# Reading a nanobody's interface with a DUF4440 protein

The surface this nanobody covers on its target, a DUF4440 domain-containing protein, spans several strands, a serine-bearing loop and a helix that mixes acidic and nonpolar side chains. Every structure and binding effect here is computed, not measured.

Target: MPEAERDAVEAAIEGELRLLDPEVRASADLLGAQLHPEFIEFGSSGGRFDRTDVIVALTEEGARPAPPITASRMTGVRLAPDVVHLTFDTDNNGRLAHRSSLWRRTEDGWLLYFHQATPFTAPPASSLTRHG

Starting nanobody: EVQLVESGGGVVQPGGSLRLSCAASGSTFSKYSMAWYRQAPGKQRELVALISDAGITDSADSVKGRFTISRVNAKDTVYLQMNSLRPEDTALYYCYMFMDYRGAWNEYWGQGTLVTVSS

Computed backbone of the complex, before any changes:
């Protein structure tokens, strides 16, 4: 991977991981600093969220923190000088999703422009436990 | 402050019907998914039915064809229509509201409403 492509991809990955941080997700200022003004997400629920929807919903009074969210299989490609595409998987207390993000470079740094999640189920466990 | 209030529980004979309601307040209801969970004595809490913020539904195999989840966003309310009730459906039923955004979520639980199916 070329050094310039790696640097942009690393910046986008760092931004994506900040968005998984509970402290960032609970702060309108910190969360908003990572989101492009035109941000759109298609969530795992099938819903459509813009920047305001996301910030308001995640910072509502009485929200209860979920268990830590784990990300894996993080992969990035620089599709254009100002666009990085990330794919990764998340496990949210056993609820699995494939995720895709587009990060755009702006004068304020790399901001999340678009995200989509697709829920999936783990392969079935083997049903064979003994001969008989 | 987000609050979930269940109602509609009670005692019913086998084969009977009940309709549970859960009214939400203090939130932007239309952005949340809703679910019903139940817990019978001595058992773990289990998912009964789910309806997403986009209206997509799913239900446990044990209740498919008998229970129907629905929502009316204008009333900030989710419903569980329970038909053909069996003694095994006896449980405390909990309303659950959640948002699965980017692997994290806001979640809220009601206090539960008791359903007893007496044989």
């Amino acid at each position: 991977m070329p050094e310039a492509e790696r640097d942009a991809v690393e910046a986008a990955i760092e931004g994506e991981l900040r968005l998984l941080d509970p402290e960032v997700r609970a702060s309108a200022d910190l969360l908003g600093a990572q989101l492009h003004p035109e941000f759109i997400e298609f969530g795992s629920s099938g819903g459509r969220f813009d920047r305001t929807d996301v910030i308001v919903a995640l910072t509502e009074e009485g929200a209860r923190p979920a268990p830590p969210i784990t990300a894996s299989r993080m992969t990035g490609v620089r599709l254009a000088p100002d666009v990085v595409h990330l794919t990764f998987d998340t496990d949210n207390n056993g609820r699995l999703a494939h995720r895709s993000s587009l990060w755009r470079r702006t004068e304020d740094g790399w901001l999340l422009y678009f995200h989509q999640a697709t829920p999936f189920t783990a392969p079935p466990a083997s049903s064979l436990t003994r001969h008989g | 402050e987000v609050q979930l209030v269940e109602s509609g529980g009670g005692v019913v004979q086998p084969g009977g019907s009940l309709r549970l309601s859960c009214a939400a307040s203090g939130s932007t209801f239309s952005k949340y998914s809703m679910a019903w969970y139940r817990q019978a004595p001595g058992k773990q809490r289990e998912l009964v039915a789910l309806i997403s913020d986009a209206g997509i539904t799913d239900s446990a195999d044990s209740v498919k064809g008998r229970f129907t989840i629905s929502r009316v966003n204008a009333k900030d309310t989710v419903y569980l229509q329970m038909n053909s009730l069996r003694p095994e459906d006896t449980a405390l039923y909990y309303c659950y509201m959640f948002m699965d955004y980017r692997g994290a979520w806001n979640e809220y639980w009601g206090q539960g409403t008791l359903v007893t199916v007496s044989s």

Numbering is sequential along each chain, not by an antibody scheme. All swaps are in the binder's loops, CDR1 to CDR3, and each mutant is compared with the parent, the best design so far.

## 1. What's the verdict on D100E with Y101V?

Prediction: much stronger binding, and this mutant becomes the parent.

In CDR3, E100 trades a salt bridge with target R95 for one with R99. The smaller V101 leaves target E41, keeps V54 and L58, and adds F49 and A57. The binder also shifts position, and neither swap can take sole credit.

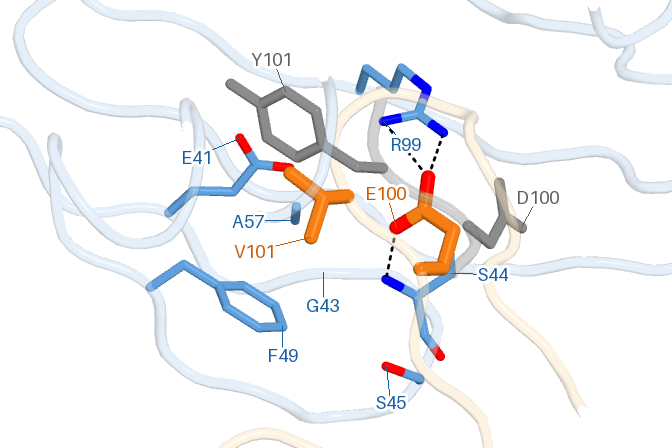
D100E and Y101V (old side chains gray, new orange) with target S44, F49 and R99 (blue). The close-ups each come from a single predicted structure, whose polar contacts are dashed; some don't hold up in repeat predictions, and the text doesn't count them.

## 2. What happens with F98H and W105L?

Prediction: roughly unchanged binding, so the parent stays.

Both CDR3 positions lose their packing against target S45, though L105 still rests on target R95. Those large rings appear replaceable.

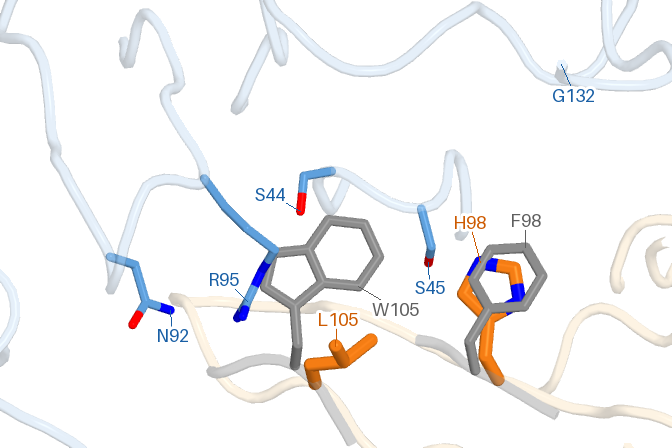
F98H and W105L with target S45 and R95.

## 3. Does S33A with E100D gain or lose affinity?

Prediction: it loses affinity.

CDR1's A33 gives up a faint contact with target S45. The shorter D100 still holds the target's serine loop but loses the R99 salt bridge, plausibly the greater cost.

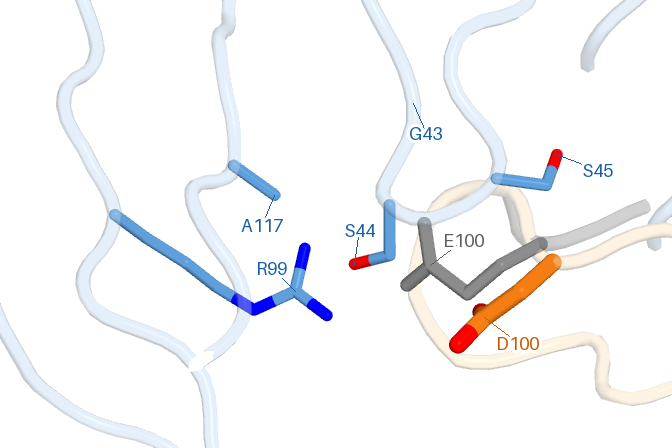
E100D with target S44, S45 and R99.

## 4. Does N106F weaken the interaction?

Prediction: no, it tightens, and the swap is kept.

CDR3's asparagine hydrogen-bonds to target E60 and the A57 backbone. Phenylalanine instead lies against A57, E61 and G62, suggesting that covering this helix end is worth more than those bonds.

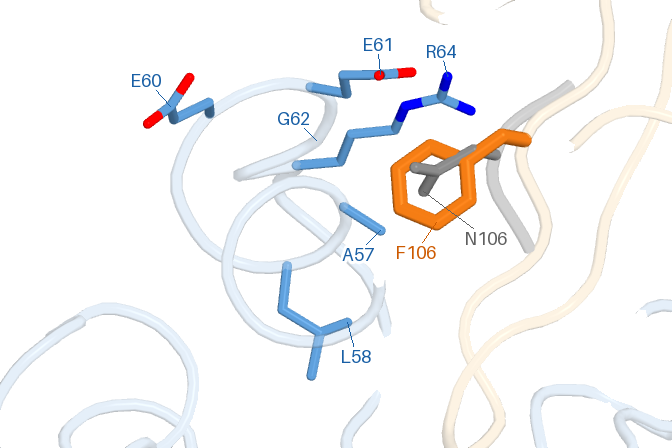
N106F with target A57, E61 and G62.

## 5. What's the verdict on T28L?

Prediction: stronger binding, giving a new parent.

This CDR1 position exchanges a hydrogen bond to target E61 for packing against target D53, V56 and A57. Again, a nonpolar side chain seems to suit the helix.

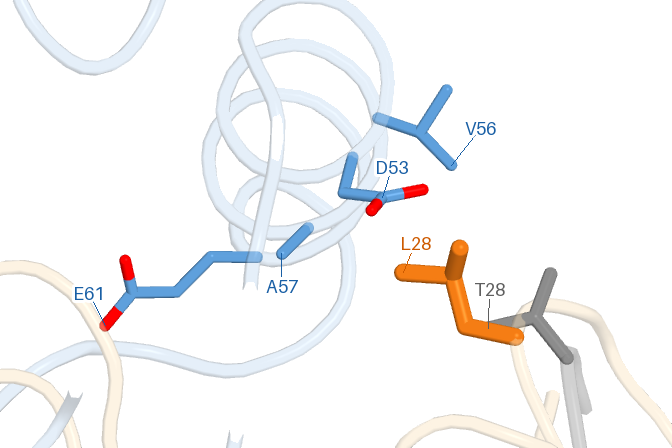
T28L with target D53, V56 and A57.

## 6. What happens if we go with R102M?

Prediction: binding stays about level, and arginine remains.

CDR3's arginine forms salt bridges with target E16 and E41. Methionine loses both, but keeps the backbone hydrogen bonds to target R25 and E41 and reaches L19. Nonpolar packing may offset the lost charge.

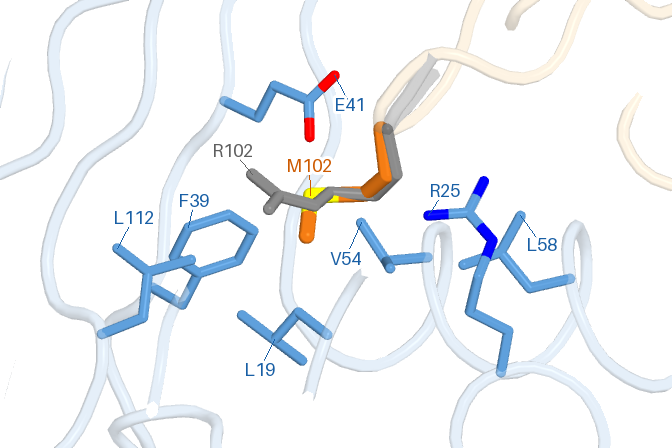
R102M with target L19, R25 and E41.

## 7. Do F98I, G103D and Y108A raise or lower affinity?

Prediction: together they lower it.

Within CDR3, D103 gains a salt bridge to target R99, while I98 and W105 lose target S45. Position 108 has no lasting contact either way. Burying aspartate where a flexible glycine sat may be costly, but the contacts don't settle the cause.

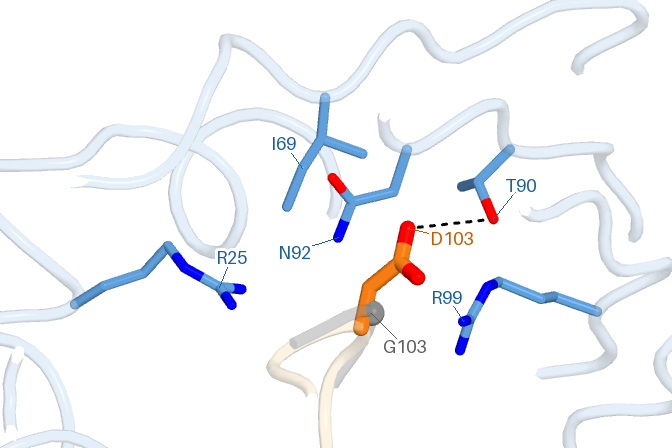
G103D with target I69, N92 and R99.

## 8. Do L28Y, D53N and Y108D weaken the interaction?

Prediction: yes, they weaken it.

Of leucine's partners on the target helix, Y28 retains only V56. Binder position 53, in CDR2, merely grazes the target and 108 stays clear, so a poorly fitting tyrosine is the likeliest suspect.

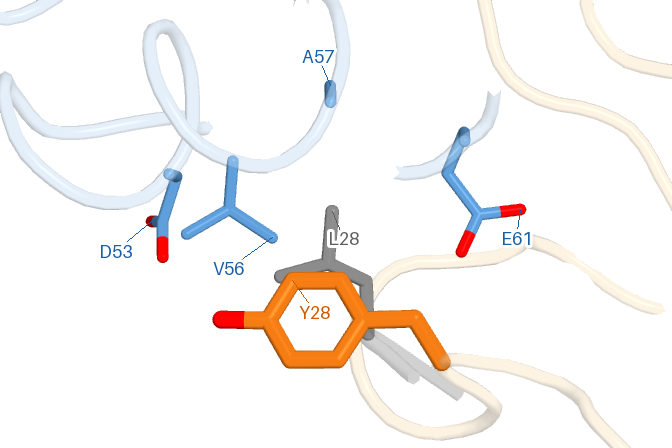
L28Y with target D53, V56 and A57.

## 9. What's the verdict on V101I?

Prediction: no real change in binding, so valine stays.

Isoleucine keeps target F49 and reaches V54, but binder R102 loses its own V54 contact and its salt bridge to target E41. The effects may cancel.

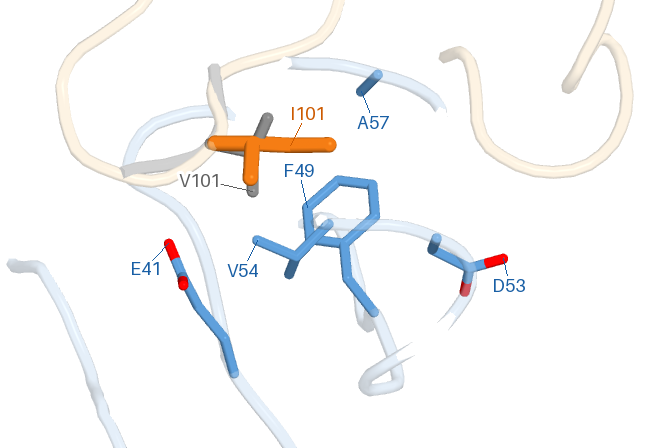
V101I with target F49 and V54.

## 10. What happens with D53S and F98Y?

Prediction: much the same binding, and neither swap is kept.

Binder position 53 still only brushes target G46 and G47, while tyrosine sits against target S45 as phenylalanine does.

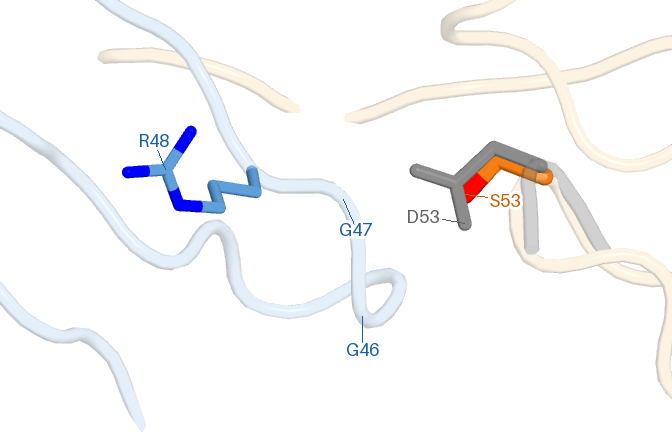
D53S with target G46, G47 and R48.

## 11. Does combining M99F, E100D and R102S gain or lose affinity?

Prediction: it loses a great deal.

In CDR3, S102 keeps the backbone hydrogen bonds but sheds arginine's salt bridges and packing, and F99 only skims target F49, where methionine packs. This time D100 retains the bridge to target R99, so lost packing is a plausible explanation.

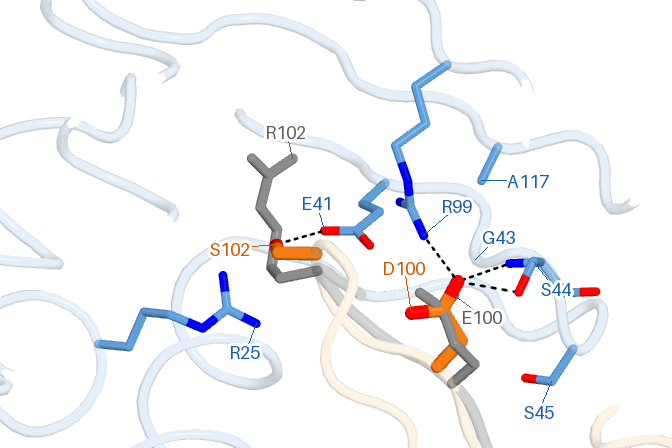
R102S and E100D with target R25, E41 and R99.

## 12. Does R102M with F106L weaken the interaction?

Prediction: no, it is essentially unaffected, and the parent stands.

M102 replaces arginine's salt bridges with wider packing that includes target L19 and L112. L106 covers target A57 and E61, much as phenylalanine does.

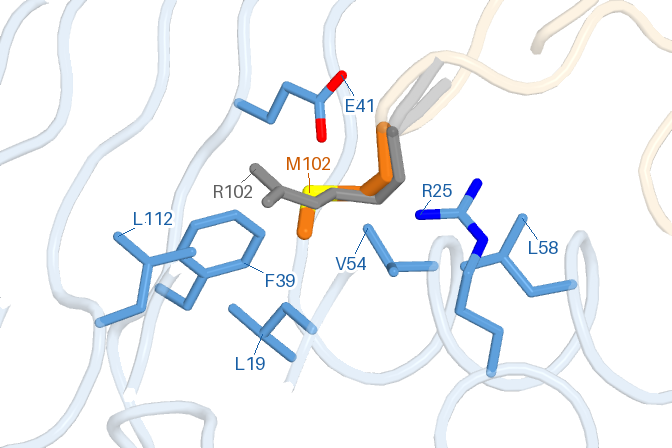
R102M with target L19, V54, L58 and L112.

## 13. What's the verdict on S27R, S33N and D53T?

Prediction: stronger binding, and all three carry forward.

Both CDR1 serines make only glancing contact. R27 packs against target V56, forms a salt bridge with E60 and bonds through its backbone to E61. N33 hydrogen-bonds to the target's S45 backbone, while binder T53 stays peripheral. The CDR1 pair probably drives the gain, though neither is tested alone.

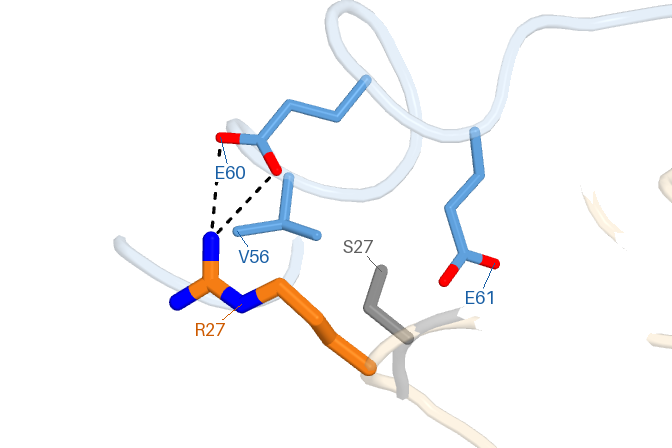
S27R with target V56, E60 and E61.

## 14. What happens with F106L alone?

Prediction: binding is roughly unchanged, so phenylalanine stays.

Both side chains cover target A57, E61 and G62, suggesting that the aromatic ring is optional.

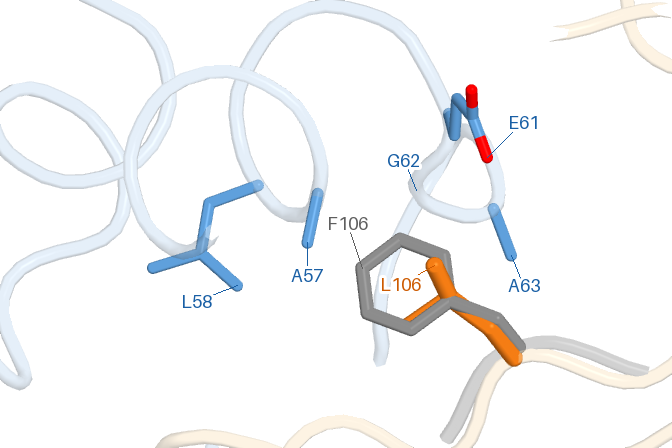
F106L with target A57, E61 and G62.

## 15. Do Y32F, E100Q and F106H raise or lower affinity?

Prediction: affinity falls.

CDR1's F32 lacks the hydroxyl that bonds to target E61, and neutral Q100 loses the salt bridge to target R99. H106 holds target A57 but lets go of E61 and G62. Any of these losses could contribute.

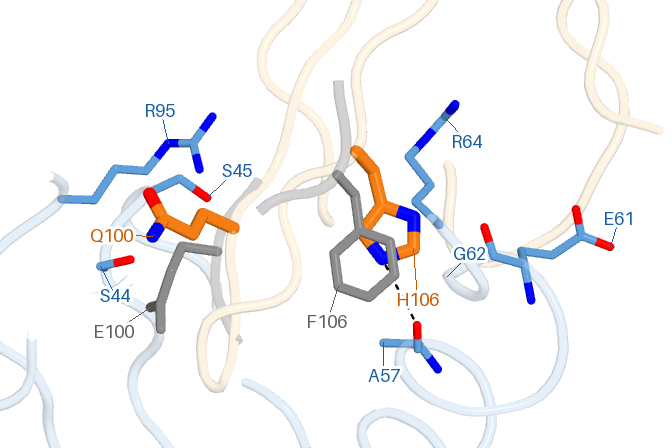
E100Q and F106H with target S44, S45 and A57.

## What does this target want?

The best design overall is mutant 13, predicted to bind far better than the start. It carries S27R, T28L, S33N, D53T, D100E, Y101V and N106F.

Its sequence: EVQLVESGGGVVQPGGSLRLSCAASGRLFSKYNMAWYRQAPGKQRELVALISTAGITDSADSVKGRFTISRVNAKDTVYLQMNSLRPEDTALYYCYMFMEVRGAWFEYWGQGTLVTVSS

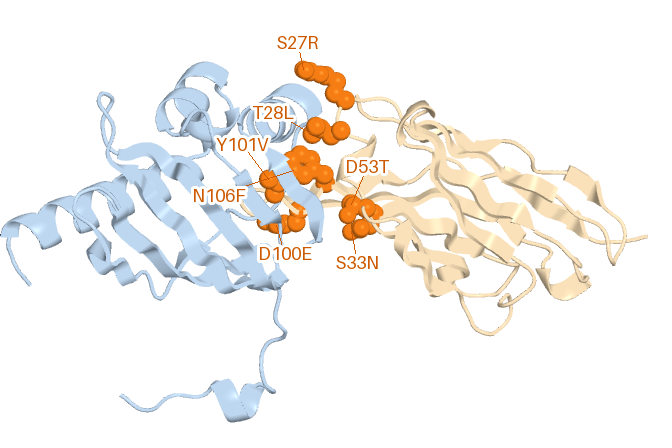
The final complex, with the target pale blue, the binder pale orange and side chains that differ from the start as orange spheres.

CDR3 carries most of the interface. The predictions favor glutamate at binder position 100, facing target S44, S45 and R99, and compact valine or isoleucine at 101, against target F49. Position 102 suits a long side chain that packs, whether arginine or methionine.

Along the target helix, they favor leucine at binder position 28 and phenylalanine or leucine at 106. Binder R27 and Y32 supply partners for that helix's acids, and N33 for the serine loop, though their support comes only from combined swaps. Binder positions 53, 98 and 105 tolerate some variety.

The swaps to avoid, all judged in combination, are those that shorten or neutralize E100, shrink R102 to serine, replace G103 with aspartate, put bulky rings at 28 or 99, or remove Y32's hydroxyl. Polar side chains at 106 are also predicted to fare worse.